# Tuning a minibinder against UDP-glucose 6-dehydrogenase TuaD

The starting design is a helical minibinder of 85 residues that lays its third and fourth helices against its target, the UDP-glucose 6-dehydrogenase TuaD of Thermotalea metallivorans.

Target sequence: MNEDIGVLIADVAMKILIEANKPVKNANVFIMGITFKENCPDIRNSKTGDIAKRLKAHQINVQIVDPVADKEDVQRIYQIEMTKLQDVREADCIIFAVAHNEFRTMSYKELDAMYKEMPFNKNIIIDVKSIFNKEELEKKGYIYWSL

Starting binder: SAELDRARRILRENATLDEVEAAMAAVDAADLPDSMSTEEKIEIIFRALREAGVVPAIRNSYAILYLADPEAPRRVLEERRRALQ

The predicted pose of the binder on its target:
């Protein structure tokens, strides 16, 4: 059904992983948000499920994070056990799919701490809703993409 | 090389005074015995810089320069500090 935006986002993530000279297989990708709309717990018709499904088909390690969505509803509807925001670590790529206030107010230090700490690792951010400033993140050394 | 030139430019032009001070303090505090390989030293330095809040662009540039010459990153940061004062 949703044959467009979720697949597009996933394909962009994989393309950027390749361009950053990162293996796609076993990459650690976090998707931030699974609700339909920011700051609302409604998870019906979420594009995040489609993104995750596409990435998992390429053997990517995908974890979903949403501090607004009900954990039991997400498990029941999508068969996903969400990762807590405080537990995000060792990311290769982070996809911000929903513009929750909890994401908008993250400090750059908090964001940095979510990524792999290896030297020369390229921090990839896919900012679907443009909640961060592209020029600021690129100056800090991020690879940035938004719709 | 172009990579070294870019790394030098990033430290020289983009590091804030807070980042310069944090980076030099973090590396000075790190335990880097002479017996340790350059690769091991870079991993420890990178972790120390990250813990100090130094952004990816600056800590990667530090590491690139360090790999080529362990003394180069500090020289560039000291030059930057003088320019910012």
């Amino acid at each position: 059904m949703n044959e467009d935006i979720g697949v597009l986002i996933a394909d962009v993530a994989m393309k950027i992983l390749i361009e950053a000279n990162k293996p796609v297989k076993n990459a650690n990708v976090f998707i931030m948000g699974i609700t339909f709309k920011e700051n609302c717990p409604d998870i019906r018709n979420s594009k995040t499920g489609d993104i995750a499904k596409r990435l998992k088909a390429h053997q990517i390690n995908v974890q979903i994070v949403d501090p607004v969505a009900d954990k039991e509803d997400v498990q029941r509807i999508y068969q996903i056990e969400m990762t807590k925001l405080q537990d995000v670590r060792e990311a290769d790529c982070i996809i911000f799919a929903v513009a929750h206030n909890e994401f908008r107010t993250m400090s750059y230090k908090e964001l940095d701490a979510m990524y792999k700490e290896m030297p020369f690792n390229k921090n990839i951010i896919i900012d679907v809703k443009s909640i961060f400033n592209k020029e600021e993140l690129e100056k800090k050394g991020y690879i940035y993409w938004s719709l | 090389s172009a990579e070294l030139d870019r790394a030098r430019r990033i430290l020289r032009e983009n590091a804030t005074l807070d980042e310069v001070e944090a980076a030099m303090a973090a590396v000075d505090a790190a335990d880097l015995p002479d017996s340790m390989s350059t690769e091991e030293k870079i991993e420890i330095i990178f972790r120390a810089l990250r813990e100090a809040g130094v952004v990816p662009a600056i800590r990667n540039s530090y590491a690139i320069l360090y790999l080529a010459d362990p003394e180069a990153p500090r020289r560039v940061l000291e030059e930057r500090r003088r320019a910012l004062q």

Every residue mentioned with a number above 100 belongs to the target, and the rest to the binder. From helix 3, Ile42, Glu43 and Phe46 gather around Pro119 in a target loop, with Phe46 also covering Glu117 and Met118. Arg47 pairs with Glu117. Arg50 forms salt bridges to Asp112 and Glu117 and hydrogen bonds to the backbone of Asp112, Ala113 and Tyr115.

Val55, in the connecting loop, leans on the target's Lys140. In helix 4, Pro56 rests on Asp112 and Tyr142, Ala57 makes a main-chain hydrogen bond with Lys140, and Arg59 pairs with Asp112. Asn60 bonds to the backbone of Phe120, while Ala63 and Ile64 pack against that residue.

All structures and binding outcomes here are computed, not measured. Each variant is built on and compared with the best design so far, called the reference.

## 1. Pro56 to Ser

The modeled complex suggests that changing Pro56 to Ser loosens binding. Serine finds a hydrogen bond to the target's Lys140 backbone but gives up the proline's packing on Asp112 and Tyr142, and the Arg47 salt bridge also goes. A small polar group is probably poor compensation for a rigid ring at the start of helix 4. The starting design remains the reference.

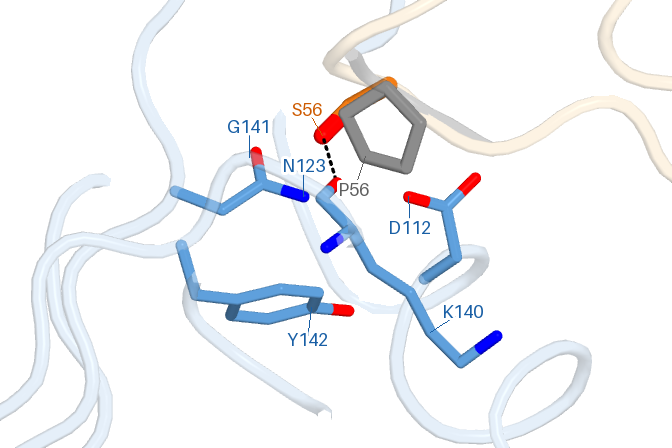
Pro56 to Ser, with the old side chain in gray, the new one in orange, and target residues including Asp112, Lys140 and Tyr142 in blue. The close-ups each come from a single predicted structure, whose polar contacts are dashed; the text goes by what most predictions agree on, which may be fewer bonds.

## 2. Asn14 to Met, Phe46 to Leu, Asn60 to Tyr

Together, Asn14 to Met, Phe46 to Leu and Asn60 to Tyr are flagged for a possible large loss of predicted affinity. The variant cannot be placed reliably, so there are no new contacts to read. Asn14, in helix 1, has no lasting hold on the target, so I suspect the loss of the Phe46 ring or the Asn60 hydrogen bond. None of the mutations is kept.

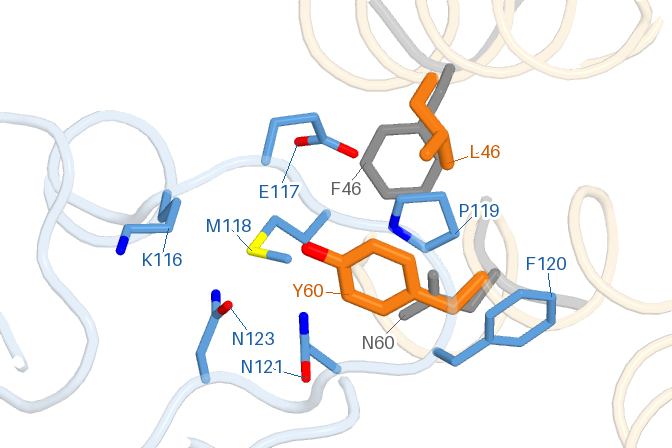
Phe46 to Leu and Asn60 to Tyr beside the target loop from Lys116 to Asn121.

## 3. Arg59 to Tyr

By the model's reckoning, the Arg59 to Tyr variant is a far weaker binder than the reference. No trustworthy pose emerges. Tyrosine cannot replace the salt bridge to the target's Asp112, and its stiff ring may also fit badly where a flexible chain lay. Arg59 stays.

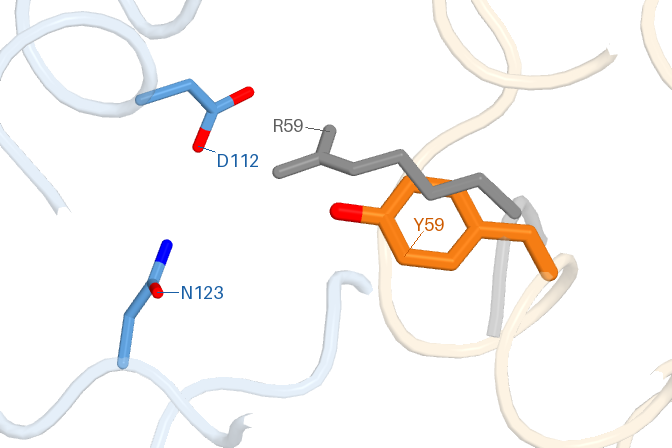
Arg59 to Tyr with target residues Asp112 and Asn123.

## 4. Glu51 to Arg, Val54 to Leu, Val55 to Thr

Consider Glu51 to Arg, Val54 to Leu and Val55 to Thr, which together are predicted to improve binding. The contacts do not explain it: before and after, position 51 grazes the target's Lys109, position 54 grazes Asp112, and position 55 leans on Lys140. Extra positive charge may suit the acidic patch nearby, but no single mutation can be credited. This variant becomes the reference.

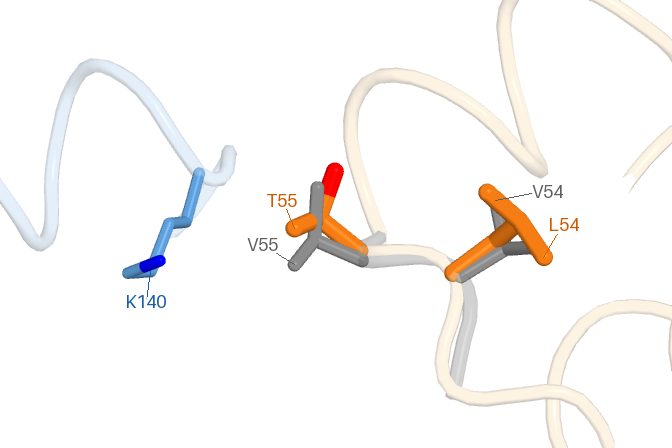
Val55 to Thr and Val54 to Leu with the target's Lys140.

## 5. Arg50 to His, Thr55 to Ile, Asn60 to Val

It seems from the prediction that the variant with Arg50 to His, Thr55 to Ile and Asn60 to Val binds much less strongly than the reference. Its placement is uncertain. Histidine is short and mostly neutral, so it is unlikely to span the target's Asp112 and Glu117 as arginine does, and valine has no side-chain donor for the Phe120 backbone. Any of the three could contribute, and all are dropped.

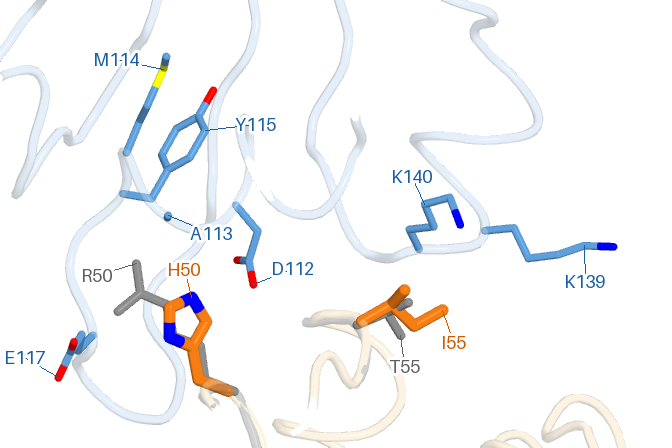
Arg50 to His and Thr55 to Ile, laid onto the reference pose near target residues Asp112, Glu117 and Lys140.

## 6. Ala22 to Arg

With Ala22 changed to Arg, modeled binding holds about steady. Neither side chain engages the target from this spot in helix 2. The salt bridge from Arg47 to the target's Glu117 disappears without evident cost, suggesting that it is dispensable. The reference keeps Ala22.

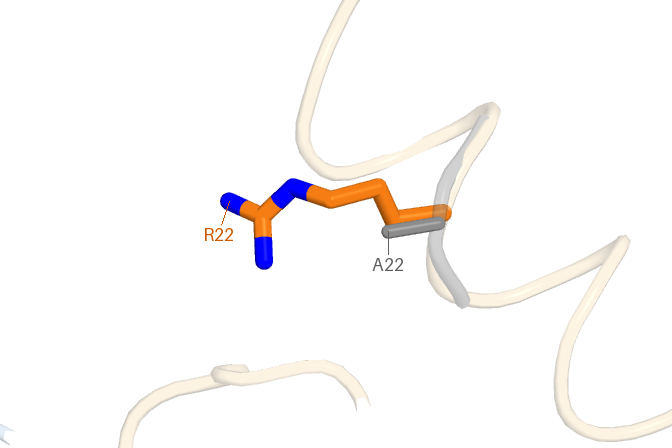
Ala22 to Arg, with no target residue near enough to draw.

## 7. Arg47 to Asp, Arg51 to Phe

The modeled complex suggests that Arg47 to Asp with Arg51 to Phe loosens binding greatly. Asp47 puts a carboxylate beside the target's Glu117, where there was a salt bridge, and Phe46 loses its contact with that glutamate. Phe51 finds no steady partner. Charge repulsion is the likeliest culprit, though the two mutations are not separated here. Both arginines stay.

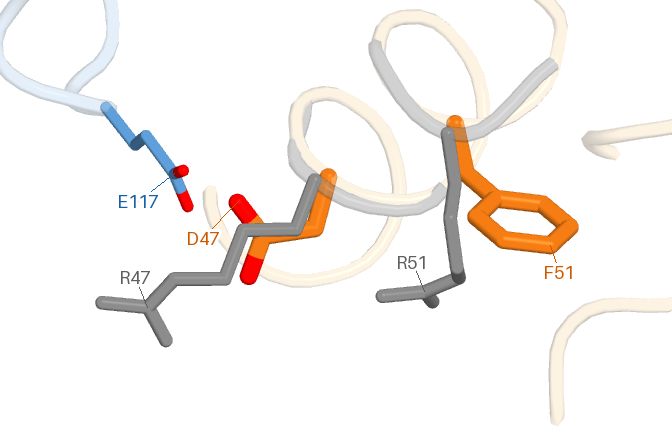
Arg47 to Asp and Arg51 to Phe with the target's Glu117.

## 8. Phe46 to Ile, Leu54 to Arg, Asn60 to Tyr

For Phe46 to Ile, Leu54 to Arg and Asn60 to Tyr, the prediction flags a possible steep fall in affinity. Ile46 loses the ring's hold on the target's Glu117, Met118 and Pro119. Tyr60 trades the backbone hydrogen bond for packing on Phe120 and Lys122, while Arg54 only brushes Asp112, as leucine does. As in variant 2, the effects at positions 46 and 60 are entangled. The reference stands.

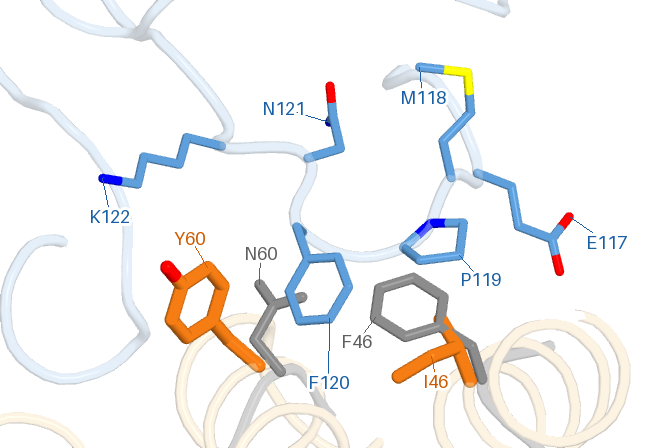
Phe46 to Ile and Asn60 to Tyr along the target loop from Glu117 to Lys122.

## 9. Glu43 to Lys, Ile64 to Met

By the model's reckoning, the variant with Glu43 to Lys and Ile64 to Met is a stronger binder than the reference. Lys43 touches the target's Pro119 more lightly than glutamate, and Met64 takes over the packing on Phe120, so the contacts offer no clear cause. Flexible methionine may fit the ring better, or the charge reversal may suit a loop bearing Glu117. Both mutations are carried forward.

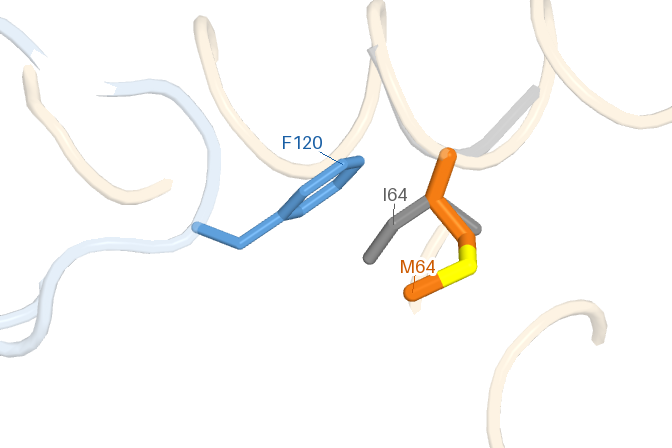
Ile64 to Met beside the target's Phe120.

## 10. Ala63 to Gly

Consider Ala63 to Gly, which is expected to improve binding. Glycine itself hardly reaches the target's Phe120, but Phe46 and Leu67 now close on that residue, and Pro56 picks up Gly141. In exchange, Phe46 leaves Glu117 and Met118, and Asn60 loses its backbone hydrogen bond. Removing the methyl group apparently lets Phe120 settle among larger hydrophobic neighbors. This is the new reference.

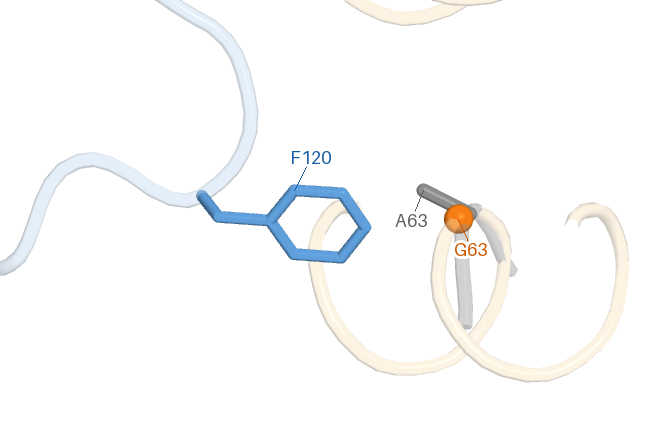
Ala63 to Gly beside the target's Phe120.

## 11. Leu67 to Phe

It seems that the Leu67 to Phe variant binds less strongly than the reference in the model. Phe67 fails to keep leucine's contact with the target's Phe120, and Met64 loses it too. Arg50 also lets go of its salt bridge to Asp112. The larger, flatter side chain probably disturbs the packing around Phe120, so Leu67 is retained.

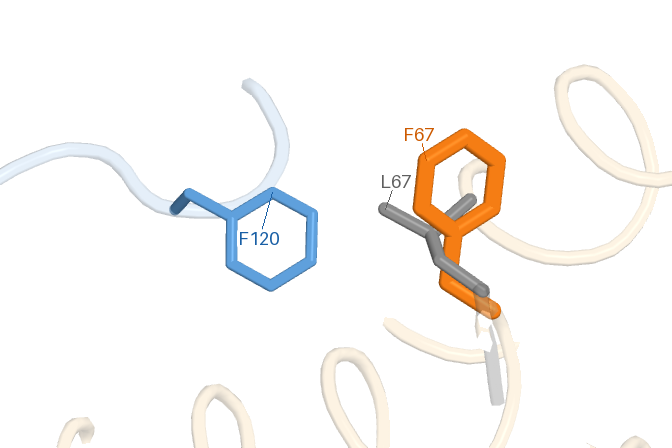
Leu67 to Phe with the target's Phe120.

## 12. Leu54 to Val

On returning Leu54 to Val, predicted binding is essentially unchanged. Either loop residue merely skims the target's Asp112, so leucine is probably not essential to the gain in variant 4. Arg50 loses its salt bridges but gains a hydrogen bond to the Lys116 backbone, and the Arg51 backbone bonds to Lys109; these shifts may offset each other. The reference keeps Leu54.

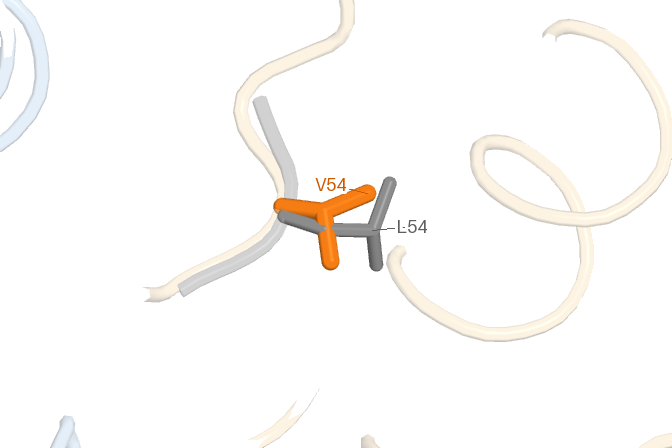
Leu54 to Val, with no target residue close enough to show.

## 13. Arg50 to Glu, Pro56 to Glu, Asn60 to Ser

The modeling suggests that Arg50 to Glu, Pro56 to Glu and Asn60 to Ser together loosen binding severely. There is no dependable pose to inspect. In the reference geometry, Glu50 would face the target's Asp112 and Glu117 with the same charge, and its side chain could not donate arginine's hydrogen bonds. The packing of Pro56 and Asn60 is also at risk. Nothing is carried forward.

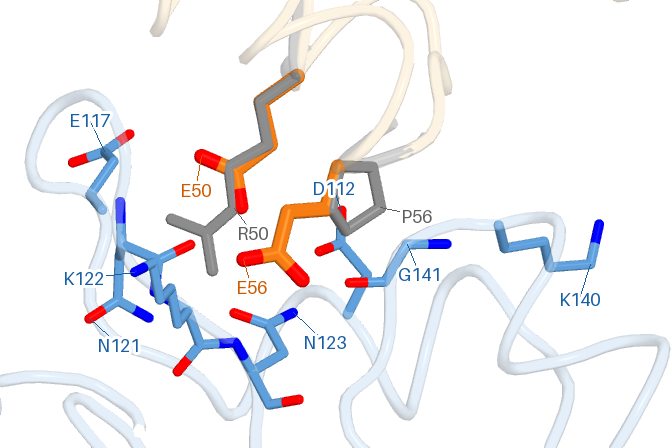
Arg50 to Glu and Pro56 to Glu, laid onto the reference pose near target residues Asp112, Glu117 and Gly141.

## 14. Phe46 to Tyr

Phe46 to Tyr is flagged for a possible loss of computed affinity. The ring keeps the target's Pro119 but leaves Phe120 for Glu117 and Met118. Asn60 regains its backbone hydrogen bond and Pro56 loses Gly141, much as things stood before variant 10. The added hydroxyl may be unwelcome in the nonpolar cluster around Phe120. Phe46 stays.

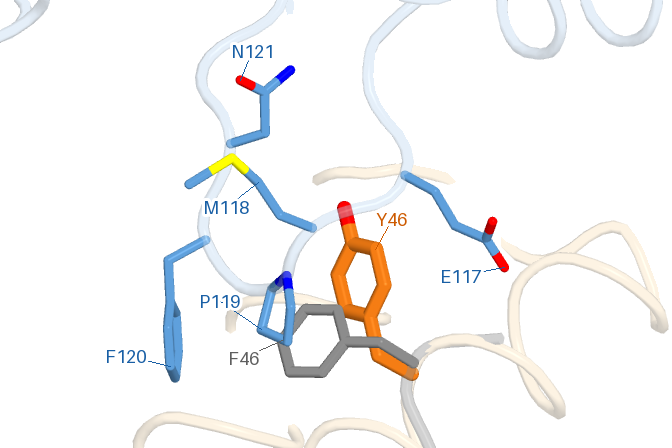
Phe46 to Tyr against the target loop from Glu117 to Asn121.

## 15. Phe46 to Val, Leu67 to Phe

By the model's reckoning, the variant with Phe46 to Val and Leu67 to Phe is a much weaker binder. Val46 still reaches the target's Pro119, but both mutated positions lose Phe120. Since Leu67 to Phe alone costs less against this same reference, shrinking Phe46 probably adds damage of its own. Neither is kept.

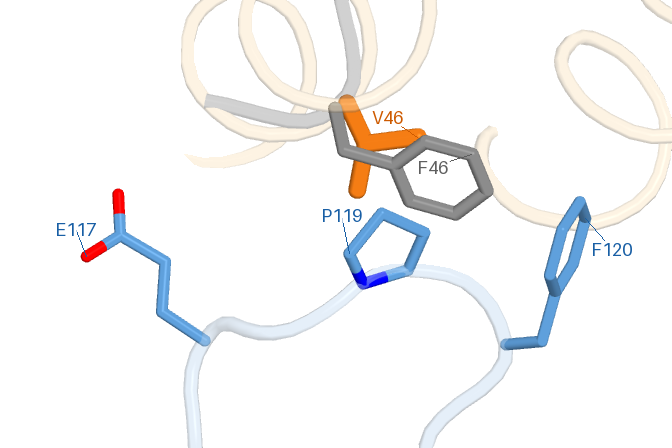
Phe46 to Val with target residues Glu117, Pro119 and Phe120.

## 16. Lys43 to Phe, Thr55 to Ser, Gly63 to Leu

Consider Lys43 to Phe, Thr55 to Ser and Gly63 to Leu, which together leave predicted binding about where it is. Phe43 and Ser55 preserve the contacts with the target's Pro119 and Lys140. Leu63 lies against Pro119 and Phe120, while Phe46 shifts from Phe120 back to Glu117 and Met118. Position 63 therefore need not be tiny, at least in this combination: leucine may supply the packing it displaces. The reference is unchanged.

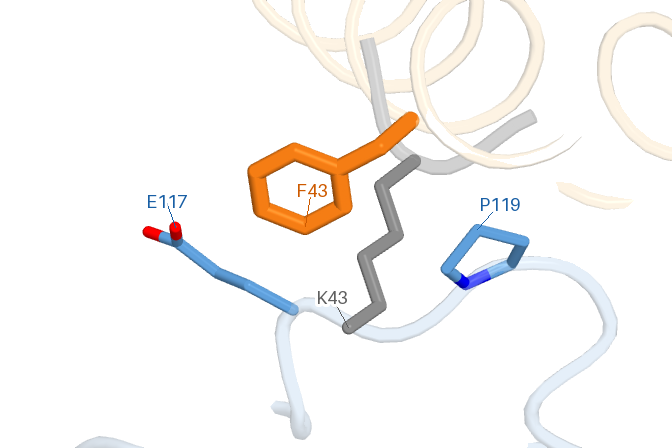
Lys43 to Phe with target residues Glu117 and Pro119.

## 17. Ile42 to Val, Asn60 to Glu

It seems from the model that the variant with Ile42 to Val and Asn60 to Glu binds far less strongly. Val42 still meets the target's Pro119, and Glu60 keeps Phe120 and even adds a salt bridge to Lys122. Arg50 loses its bridge to Asp112, but variant 12 tolerates that, so the contacts leave the drop largely unexplained. Partly burying a carboxylate against Phe120 could be costly. Both mutations are discarded.

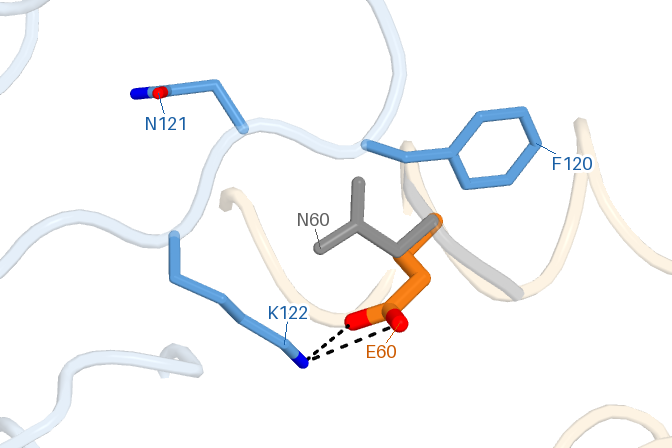
Asn60 to Glu with target residues Phe120, Asn121 and Lys122.

## 18. Ile42 to Leu, Phe46 to Lys

With Ile42 to Leu and Phe46 to Lys, computed binding drops sharply. The binder finds no convincing position. Lysine would bring a charge where the ring covers the target's Pro119 and Phe120, which looks more disruptive than the conservative change at position 42, though neither is tested alone. The reference holds.

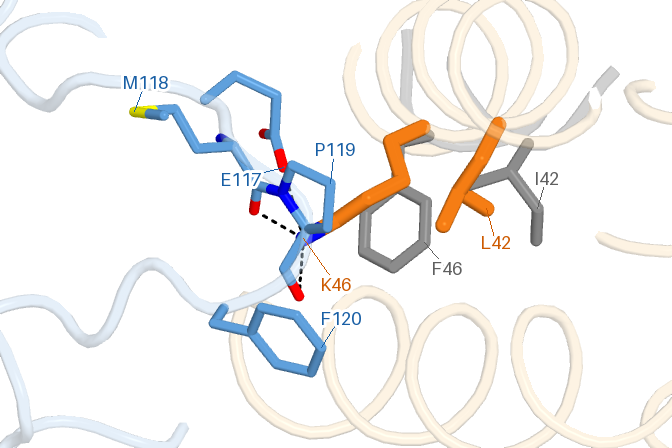
Phe46 to Lys and Ile42 to Leu by the target loop from Glu117 to Phe120.

## 19. Pro56 to Met

The modeled complex suggests that changing Pro56 to Met loosens binding greatly. Yet methionine keeps the target's Gly141 and Tyr142, reaches Lys122 and Asn123, and makes main-chain hydrogen bonds with Tyr108 and Lys140. These added contacts do not account for the result. Since serine also fares worse, I infer that proline's rigid shape at the start of helix 4 is what matters. Pro56 stays.

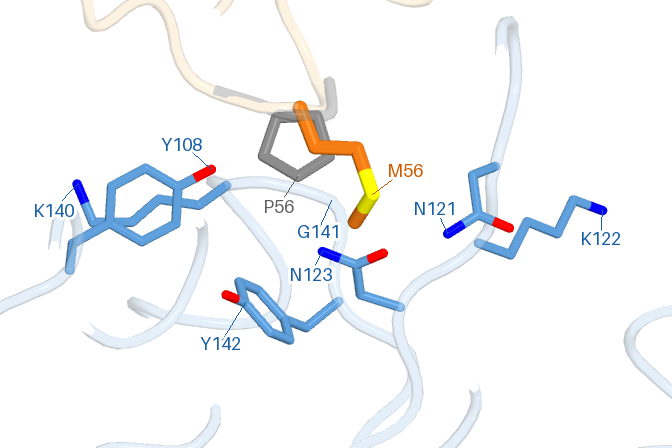
Pro56 to Met among target residues including Tyr108, Asn123, Lys140 and Tyr142.

## The resulting design

The best design is variant 10, predicted to bind far better than the start. It carries Glu43 to Lys, Glu51 to Arg, Val54 to Leu, Val55 to Thr, Ala63 to Gly and Ile64 to Met, and its interface is modeled with confidence.

Final binder: SAELDRARRILRENATLDEVEAAMAAVDAADLPDSMSTEEKIKIIFRALRRAGLTPAIRNSYGMLYLADPEAPRRVLEERRRALQ

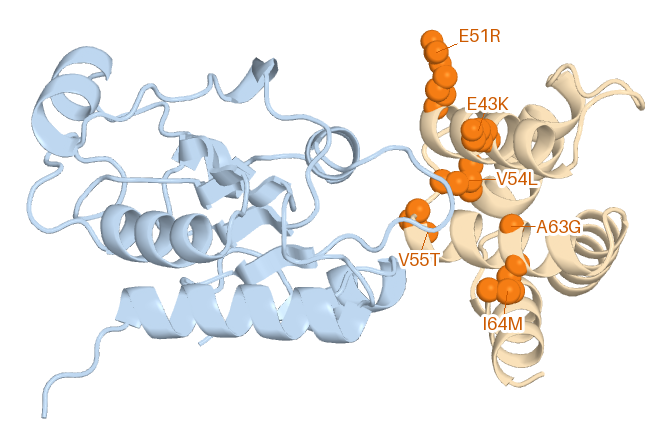
The whole final complex, with the target in pale blue, the binder in pale orange, and side chains that differ from the start as orange spheres.

## What this target wants from a binder

The predictions favor a snug hydrophobic cradle for the target's Pro119 and Phe120, built from Ile42, Phe46, Met64 and Leu67. Every variant that replaces Phe46 does worse, even with tyrosine, and leucine is preferred to phenylalanine at 67. Glycine improves on alanine at 63, although leucine is tolerated there alongside other mutations.

Opposite the target's Asp112 and Glu117, they favor long, positive hydrogen-bond donors, namely Arg50 and Arg59, and disfavor variants with an acid at 47 or 50. Against Lys140 to Tyr142, they favor a rigid Pro56, next to the main-chain bond made by Ala57. Small, neutral Asn60 is safest left alone, though it is only ever changed in combination.

Positions 43, 54 and 55 appear more forgiving. Avoid giving up the central residues merely to add contacts, since extra hydrogen bonds or a new salt bridge repeatedly accompany weaker predicted binding.